# Reviewing an antibody Fv against a mycobacterial DUF1330 protein

The binder covers a largely helical surface of a DUF1330 domain-containing protein from Mycobacteriaceae. The site joins the target's N-terminal segment to helices near its C-terminus, with a short loop at one edge. Every structure and binding effect described here is computed, and none is measured.

Target sequence: MHIVPTPQAAEAMVTAMPPGPFVMLNLYRIREVADYSANPELAPPAPVSGRELFERYAAGMESALAKVGAERVFVADAGGCFIGPPEERWDVIQFVRYPSLEAFIALMSSEQVQADLPHRFAMLEDSRVIPMAERPLA

Starting Fv: VH: QVQLQESGAEVMKPGASVKISCKATGYTYANLYIEWVKQRPGHGLEWIGEIEVDDGSTYYNEKFKGKATFTADTSSNTAYMQLSSLTSEDSAVYYCARWGFFPFYWGQGTTLTVSS VL: DIELTQSPATLSVTPGDSVSLSCRASQSVSRVLHWYQQKSHESPRLLIKYASLLESGIPSRFSGSGSGTDFTLSINSVETEDFGMYFCQQNVGNLATFGGGTKLEIK

Co-folded model of the target and the binder:
Amino acid sequence: MHIVPTPQAAEAMVTAMPPGPFVMLNLYRIREVADYSANPELAPPAPVSGRELFERYAAGMESALAKVGAERVFVADAGGCFIGPPEERWDVIQFVRYPSLEAFIALMSSEQVQADLPHRFAMLEDSRVIPMAERPLA
Amino acid sequence: QVQLQESGAEVMKPGASVKISCKATGYTYANLYIEWVKQRPGHGLEWIGEIEVDDGSTYYNEKFKGKATFTADTSSNTAYMQLSSLTSEDSAVYYCARWGFFPFYWGQGTTLTVSS
Amino acid sequence: DIELTQSPATLSVTPGDSVSLSCRASQSVSRVLHWYQQKSHESPRLLIKYASLLESGIPSRFSGSGSGTDFTLSINSVETEDFGMYFCQQNVGNLATFGGGTKLEIK
């Protein structure tokens, strides 16, 4: 279960990222029902699906991304692997372009992202967040 | 908005033990790491060690092994540092902190005075 | 342990001066070096993280540079509120150490 970065992964990203724009790959495995067992004080009065919560999270994040000059550049629903372990599944894939490492860190440090983290734990079974250096197409 | 709240100031006799707490409030995460730091006037800041609150894993600066003992209570997101066999050298301000993620947090400090 | 050596130990300056504070690591810490200000009877205040990234709410007159072993905190046009202690910190591999500090004081 990987929902937030480790200190070691944050250190590695800071040391490896070149200056300038980059694209963040996001892979999401979404829970069928949101799980607030780690944060019961934030639980809604009735159970909510993980997908419904995820769509609210994604809509709310759009303005936060715009504030730091980032943009979602690709979003897709996905599923099981054509090539890969038979149990591996990713429900949503998205690419977000950031103008700089500073913009990404500002977003991650923001009050909104920090307030969203308990809900991220509730809606996601697993995730990957992978920084990428965009290459020109031939 | 995570906040780190430390327990209040302590005045202790030499040879006693004291337990300082650090409660994390706000949003609860898996893998909460709490760092402990000592500051004496004229001696700067010294890292004592760290504890992972969820699993109780600890790592100590060798200088403080035998002096400091870390424990945690996962249900309350609280880390504890016990200082044993107190001497005047233990008189200091003790901070808890969380770093290594993009927002860094520091507690307000706990002043310990050891006097005969 | 990775030692951090700060120099000078004390800087006496007039408000409006620009200054640079040095932090030297005994071995490479890459960019994993942070700068703090501390005023009397207060908790450390993070200024710069990861060598050059300005913390939210810190005035733009503060900047950081360096990588590996040699790091600099710069203050462009010191203001009266900037007097106090400045520390560098590294935490490569969860083995944190701090520099001895530089005192910035009014001349």

HC and LC mark the binder's heavy and light chains, each numbered sequentially. Each candidate makes one swap in the template, the best design so far.

## HC F102→I

HC F102, in CDR-H3, starts out against target A10. As a result of the swap to isoleucine, predicted affinity holds, and the template stays as it is.

The pose shifts. HC I102 meets target M108, while HC Y29, LC S30 and LC V32 pick up target V4, T15 and V14, respectively. A smaller hydrophobic residue seems tolerable here, although the added contacts bring no net benefit.

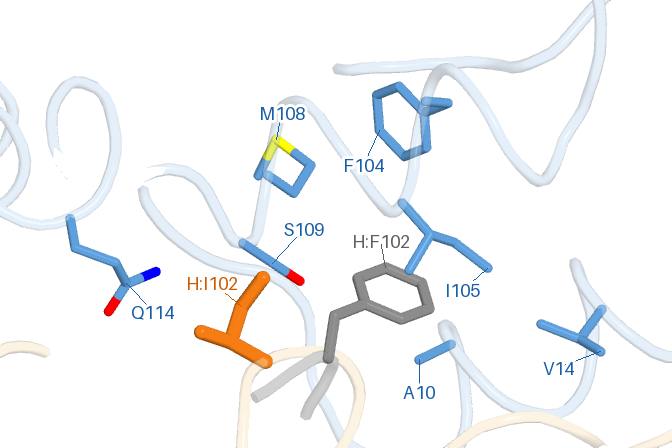
HC F102→I near target A10, I105 and M108, with the old side chain gray, the new one orange and target residues blue. Dashes in these pictures mark polar contacts in a single prediction; a bond that most other predictions lack is treated as absent in the text.

## HC A30→P

HC A30, in CDR-H1, rests on target F121. The computed verdict on proline is improved binding, and this candidate becomes the template.

In a shifted pose, HC P30 touches target I3 and V4 as well as F121. HC Y27 gains target L117 and F121, and HC Y29 gains V4, though HC F101 leaves target P5. Proline restricts the backbone, which may settle the loop against this hydrophobic patch.

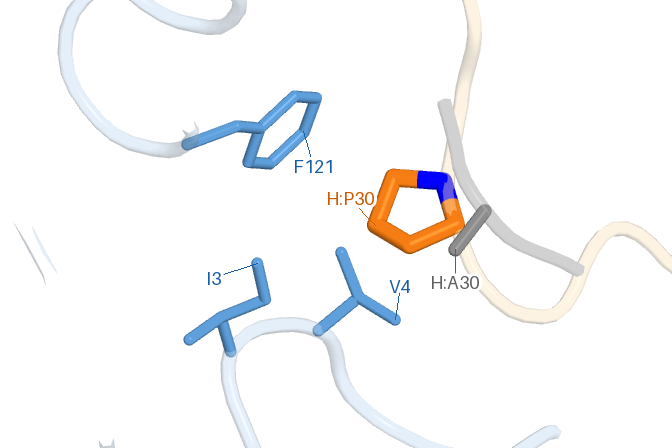
HC A30→P with target I3, V4 and F121.

## LC S30→L

LC S30, in CDR-L1, only grazes target T15. Relative to the template, leucine gives an equivalent binder in the prediction and is not kept.

LC L30 does pack against target T15, but covering this small, partly polar residue appears to be worth little.

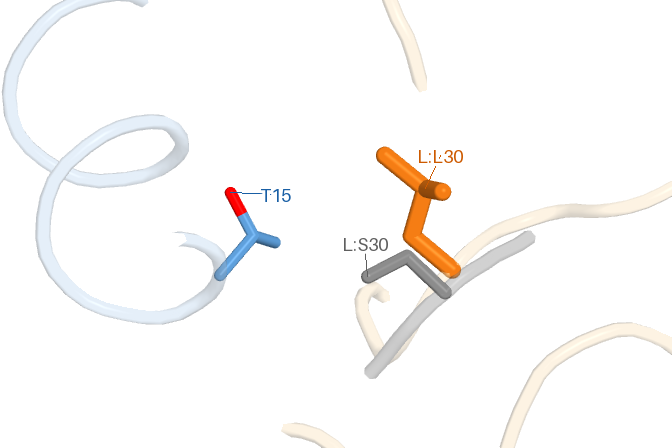
LC S30→L beside target T15.

## HC P30→V

HC P30 lies against target I3, V4 and F121. With valine in its place, modelled affinity falls, so proline stays.

HC V30 keeps only F121. HC Y27 loses target L117 and F121, and HC T28 loses its hydrogen bond to the target A38 backbone. New contacts from HC N31 and F101 do not compensate. Valine is close to proline in size, which suggests that the ring's shape or rigidity matters.

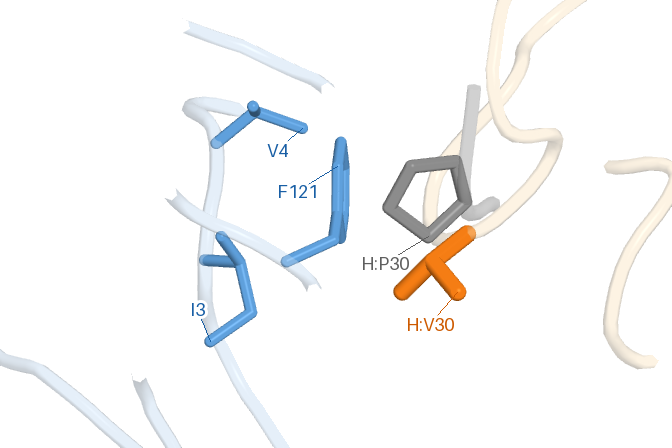
HC P30→V with target I3, V4 and F121.

## HC Y27→W

HC Y27, in CDR-H1, packs against target L117, P118 and F121. The swap to tryptophan decreases predicted affinity and is dropped.

HC W27 finds no stable contact. Its neighbor HC T28 gains target P118 but gives up its hydrogen bonds to target A38 and N39. The larger ring probably cannot sit where tyrosine does, and disturbs the loop.

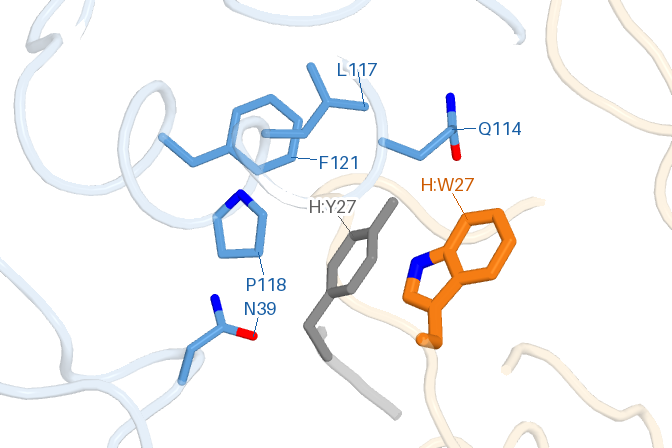
HC Y27→W near target N39, L117, P118 and F121.

## HC P30→I

Isoleucine now replaces the proline that spans target I3, V4 and F121. The computed verdict is reduced binding, and the template is unchanged.

HC I30 touches target M1 and F121 but misses I3 and V4. HC Y27 comes off target F121 and HC T28 off A38, and a new hydrogen bond from HC E50 to target Q8 does not make up the difference. Like valine, isoleucine seems unable to hold the loop as proline does.

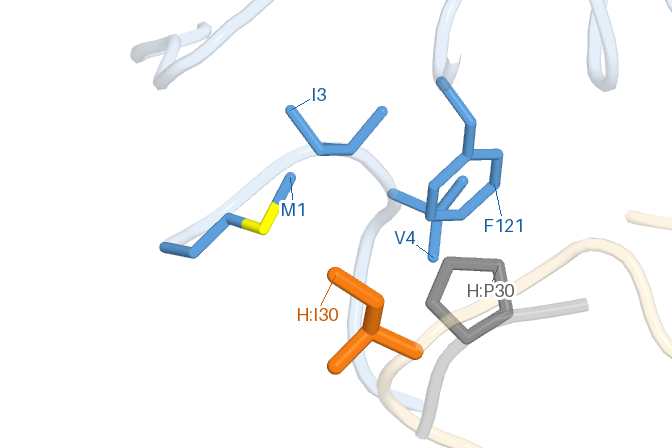
HC P30→I with target M1, I3, V4 and F121.

## HC P30→M

Methionine offers a flexible, unbranched chain in place of proline's contacts with target I3, V4 and F121. This candidate is predicted to be a poorer binder than the template and is set aside.

HC M30 also touches target M1 and F121. CDR-H3 gains some contacts, but HC Y27 loses target L117 and F121, and HC Y29 loses V4. Branching is therefore unlikely to be the whole problem: alanine, valine, isoleucine and methionine all lack proline's backbone constraint, and all miss I3 and V4.

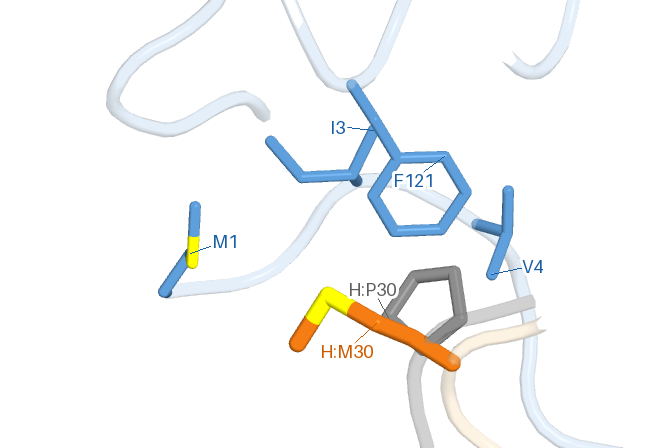
HC P30→M with target M1, I3, V4 and F121.

## HC F101→W

In the template, HC F101 of CDR-H3 contacts target A10, F104 and I105. With tryptophan here, modelled affinity rises sharply, and the candidate becomes the new template.

HC W101 reaches target P5, A10, F104 and M108. Next door, HC F102 leaves target P5 and takes up I105 and S109. The broader indole ring likely fills the hydrophobic space between the target's N-terminal segment and the opposing helix more completely.

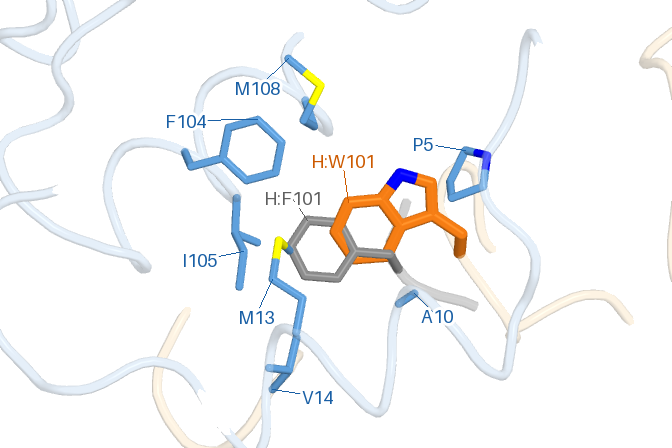
HC F101→W among target P5, A10, F104, I105 and M108.

## HC Y33→F

HC Y33, in CDR-H1, sits against target P7. Phenylalanine removes only its hydroxyl, and as a result predicted affinity decreases. Tyrosine is retained.

HC F33 keeps target P7 and adds T6, while LC R31 loses target L101. The hydroxyl makes no evident hydrogen bond to the target, so the local contacts do not explain the result.

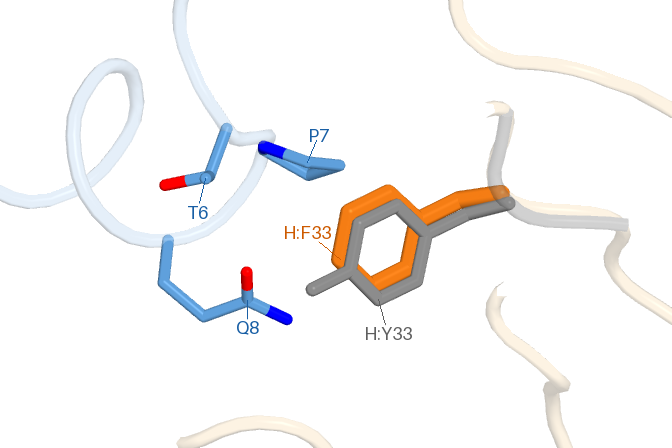
HC Y33→F beside target T6, P7 and Q8.

## LC K49→R

LC K49, a framework residue, both packs against target S109 and hydrogen-bonds to it. The computed verdict on arginine is reduced binding, so lysine remains.

LC R49 preserves the hydrogen bond but not the packing. HC F102 also loses target S109, HC P103 loses Q114, and LC R31 loses V14. The charge is the same, so the bulkier guanidinium group may be nudging the surfaces apart.

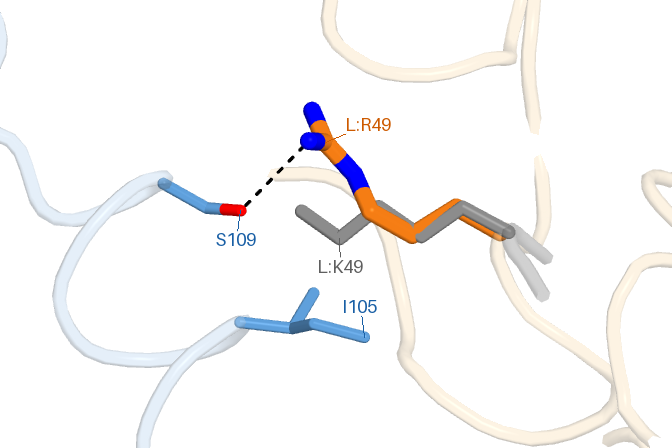
LC K49→R with target I105 and S109.

## HC T28→K

HC T28, in CDR-H1, hydrogen-bonds to the backbone of target A38 and, through its own backbone, to target N39. Relative to the template, lysine makes a better predicted binder, and the swap is carried forward.

HC K28 keeps the backbone bond to N39 and trades the A38 hydrogen bond for packing. Its long side chain may suit this loop edge, but no salt bridge appears, and the contacts leave the reason uncertain.

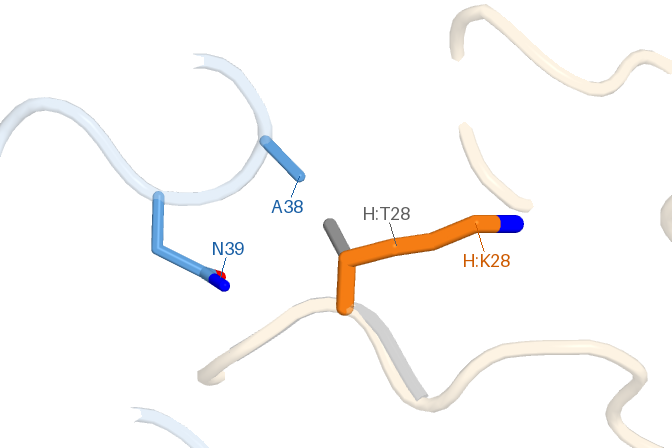
HC T28→K with target A38 and N39.

## LC S30→F

In the current template, LC S30 rests against target T15. With phenylalanine here, modelled affinity holds steady, and serine is kept.

LC F30 touches the same threonine and nothing more. Together with the leucine result, this suggests a peripheral position where extra hydrophobic bulk has little to bury.

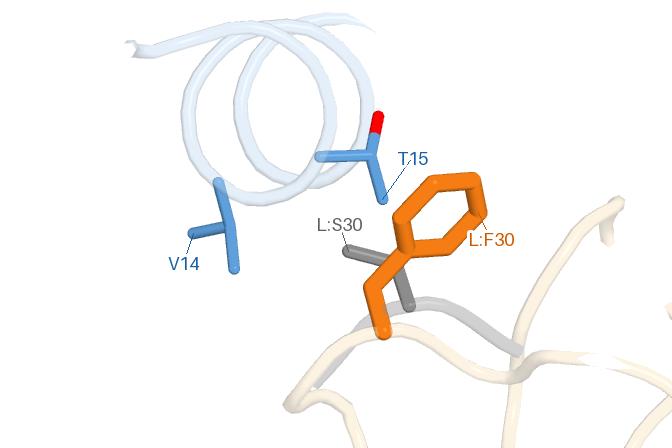
LC S30→F near target V14 and T15.

## HC F102→S

HC F102 now packs against target I105, M108 and S109. The swap to serine decreases predicted affinity and is not adopted.

HC S102 has no lasting contact with the target. HC W99 gains target P5, T6 and P7, but HC P103 loses Q114, and LC R31 loses V14 and L101. A small polar residue probably leaves the helix face uncovered and lets the binder slip.

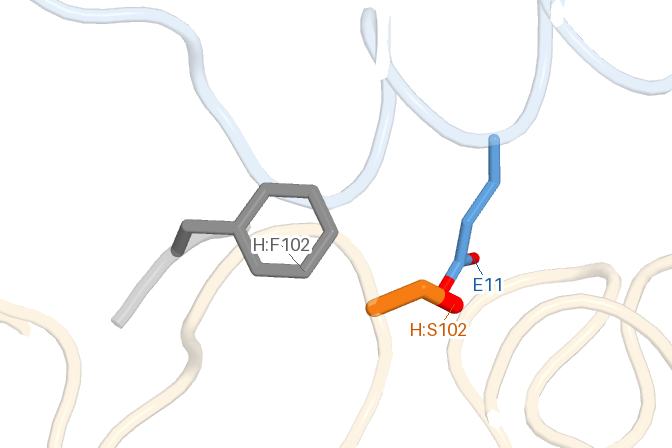
HC F102→S and target E11, with the old binder laid onto the new pose.

## HC F102→R

Arginine puts a long, charged chain where phenylalanine meets target I105, M108 and S109. The computed verdict is reduced binding, and phenylalanine stays.

HC R102 only brushes target Q114 and L117. LC R31 loses target V14, and gains near target T6, Q8 and E11 do not compensate. Since isoleucine is tolerated in the starting design while serine and arginine are not tolerated here, the position seems to need a hydrophobic side chain.

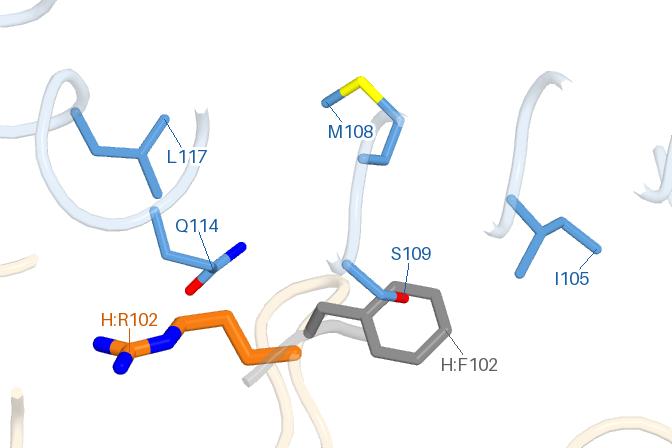
HC F102→R near target I105, M108, S109, Q114 and L117.

## The resulting design

The best design carries HC T28→K/A30→P/F101→W. It is predicted to bind far better than the starting Fv, and its interface is modelled with confidence.

Final Fv: VH: QVQLQESGAEVMKPGASVKISCKATGYKYPNLYIEWVKQRPGHGLEWIGEIEVDDGSTYYNEKFKGKATFTADTSSNTAYMQLSSLTSEDSAVYYCARWGWFPFYWGQGTTLTVSS VL: DIELTQSPATLSVTPGDSVSLSCRASQSVSRVLHWYQQKSHESPRLLIKYASLLESGIPSRFSGSGSGTDFTLSINSVETEDFGMYFCQQNVGNLATFGGGTKLEIK

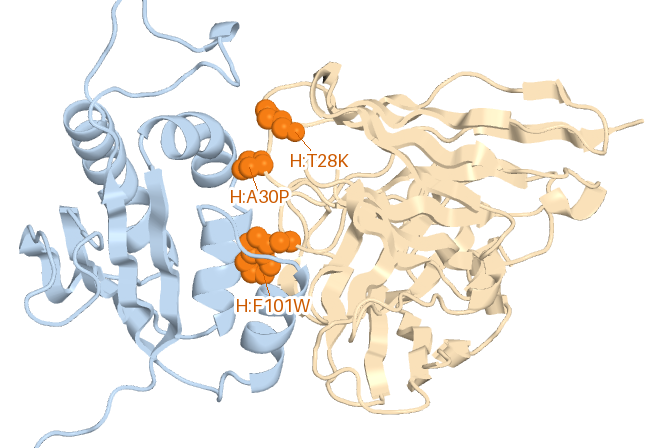
The final complex, with the target pale blue, the binder pale orange and side chains that differ from the start as orange spheres.

## What this target wants

The predictions favor hydrophobic coverage of two patches. On the first, tryptophan at HC 101 spans target P5, A10, F104 and M108, and a hydrophobic residue at HC 102 covers I105 and M108. On the second, proline at HC 30 and tyrosines at HC 27 and 29 gather around target F121, extending to I3, V4, L117 and P118.

Around these patches, the models prefer lysine at HC 28 by target A38 and N39, tyrosine at HC 33 on target P7, and lysine at LC 49 on target S109. LC R31 also forms a salt bridge with target E102, though no swap tests its value.

The predictions argue against small polar or charged residues at HC 102, against replacing the HC 30 proline, and against extra bulk at HC 27 or LC 49. Enlarging LC 30 brings no computed benefit. Several candidates add contacts without improving, so judge each swap by what it displaces as well as what it touches.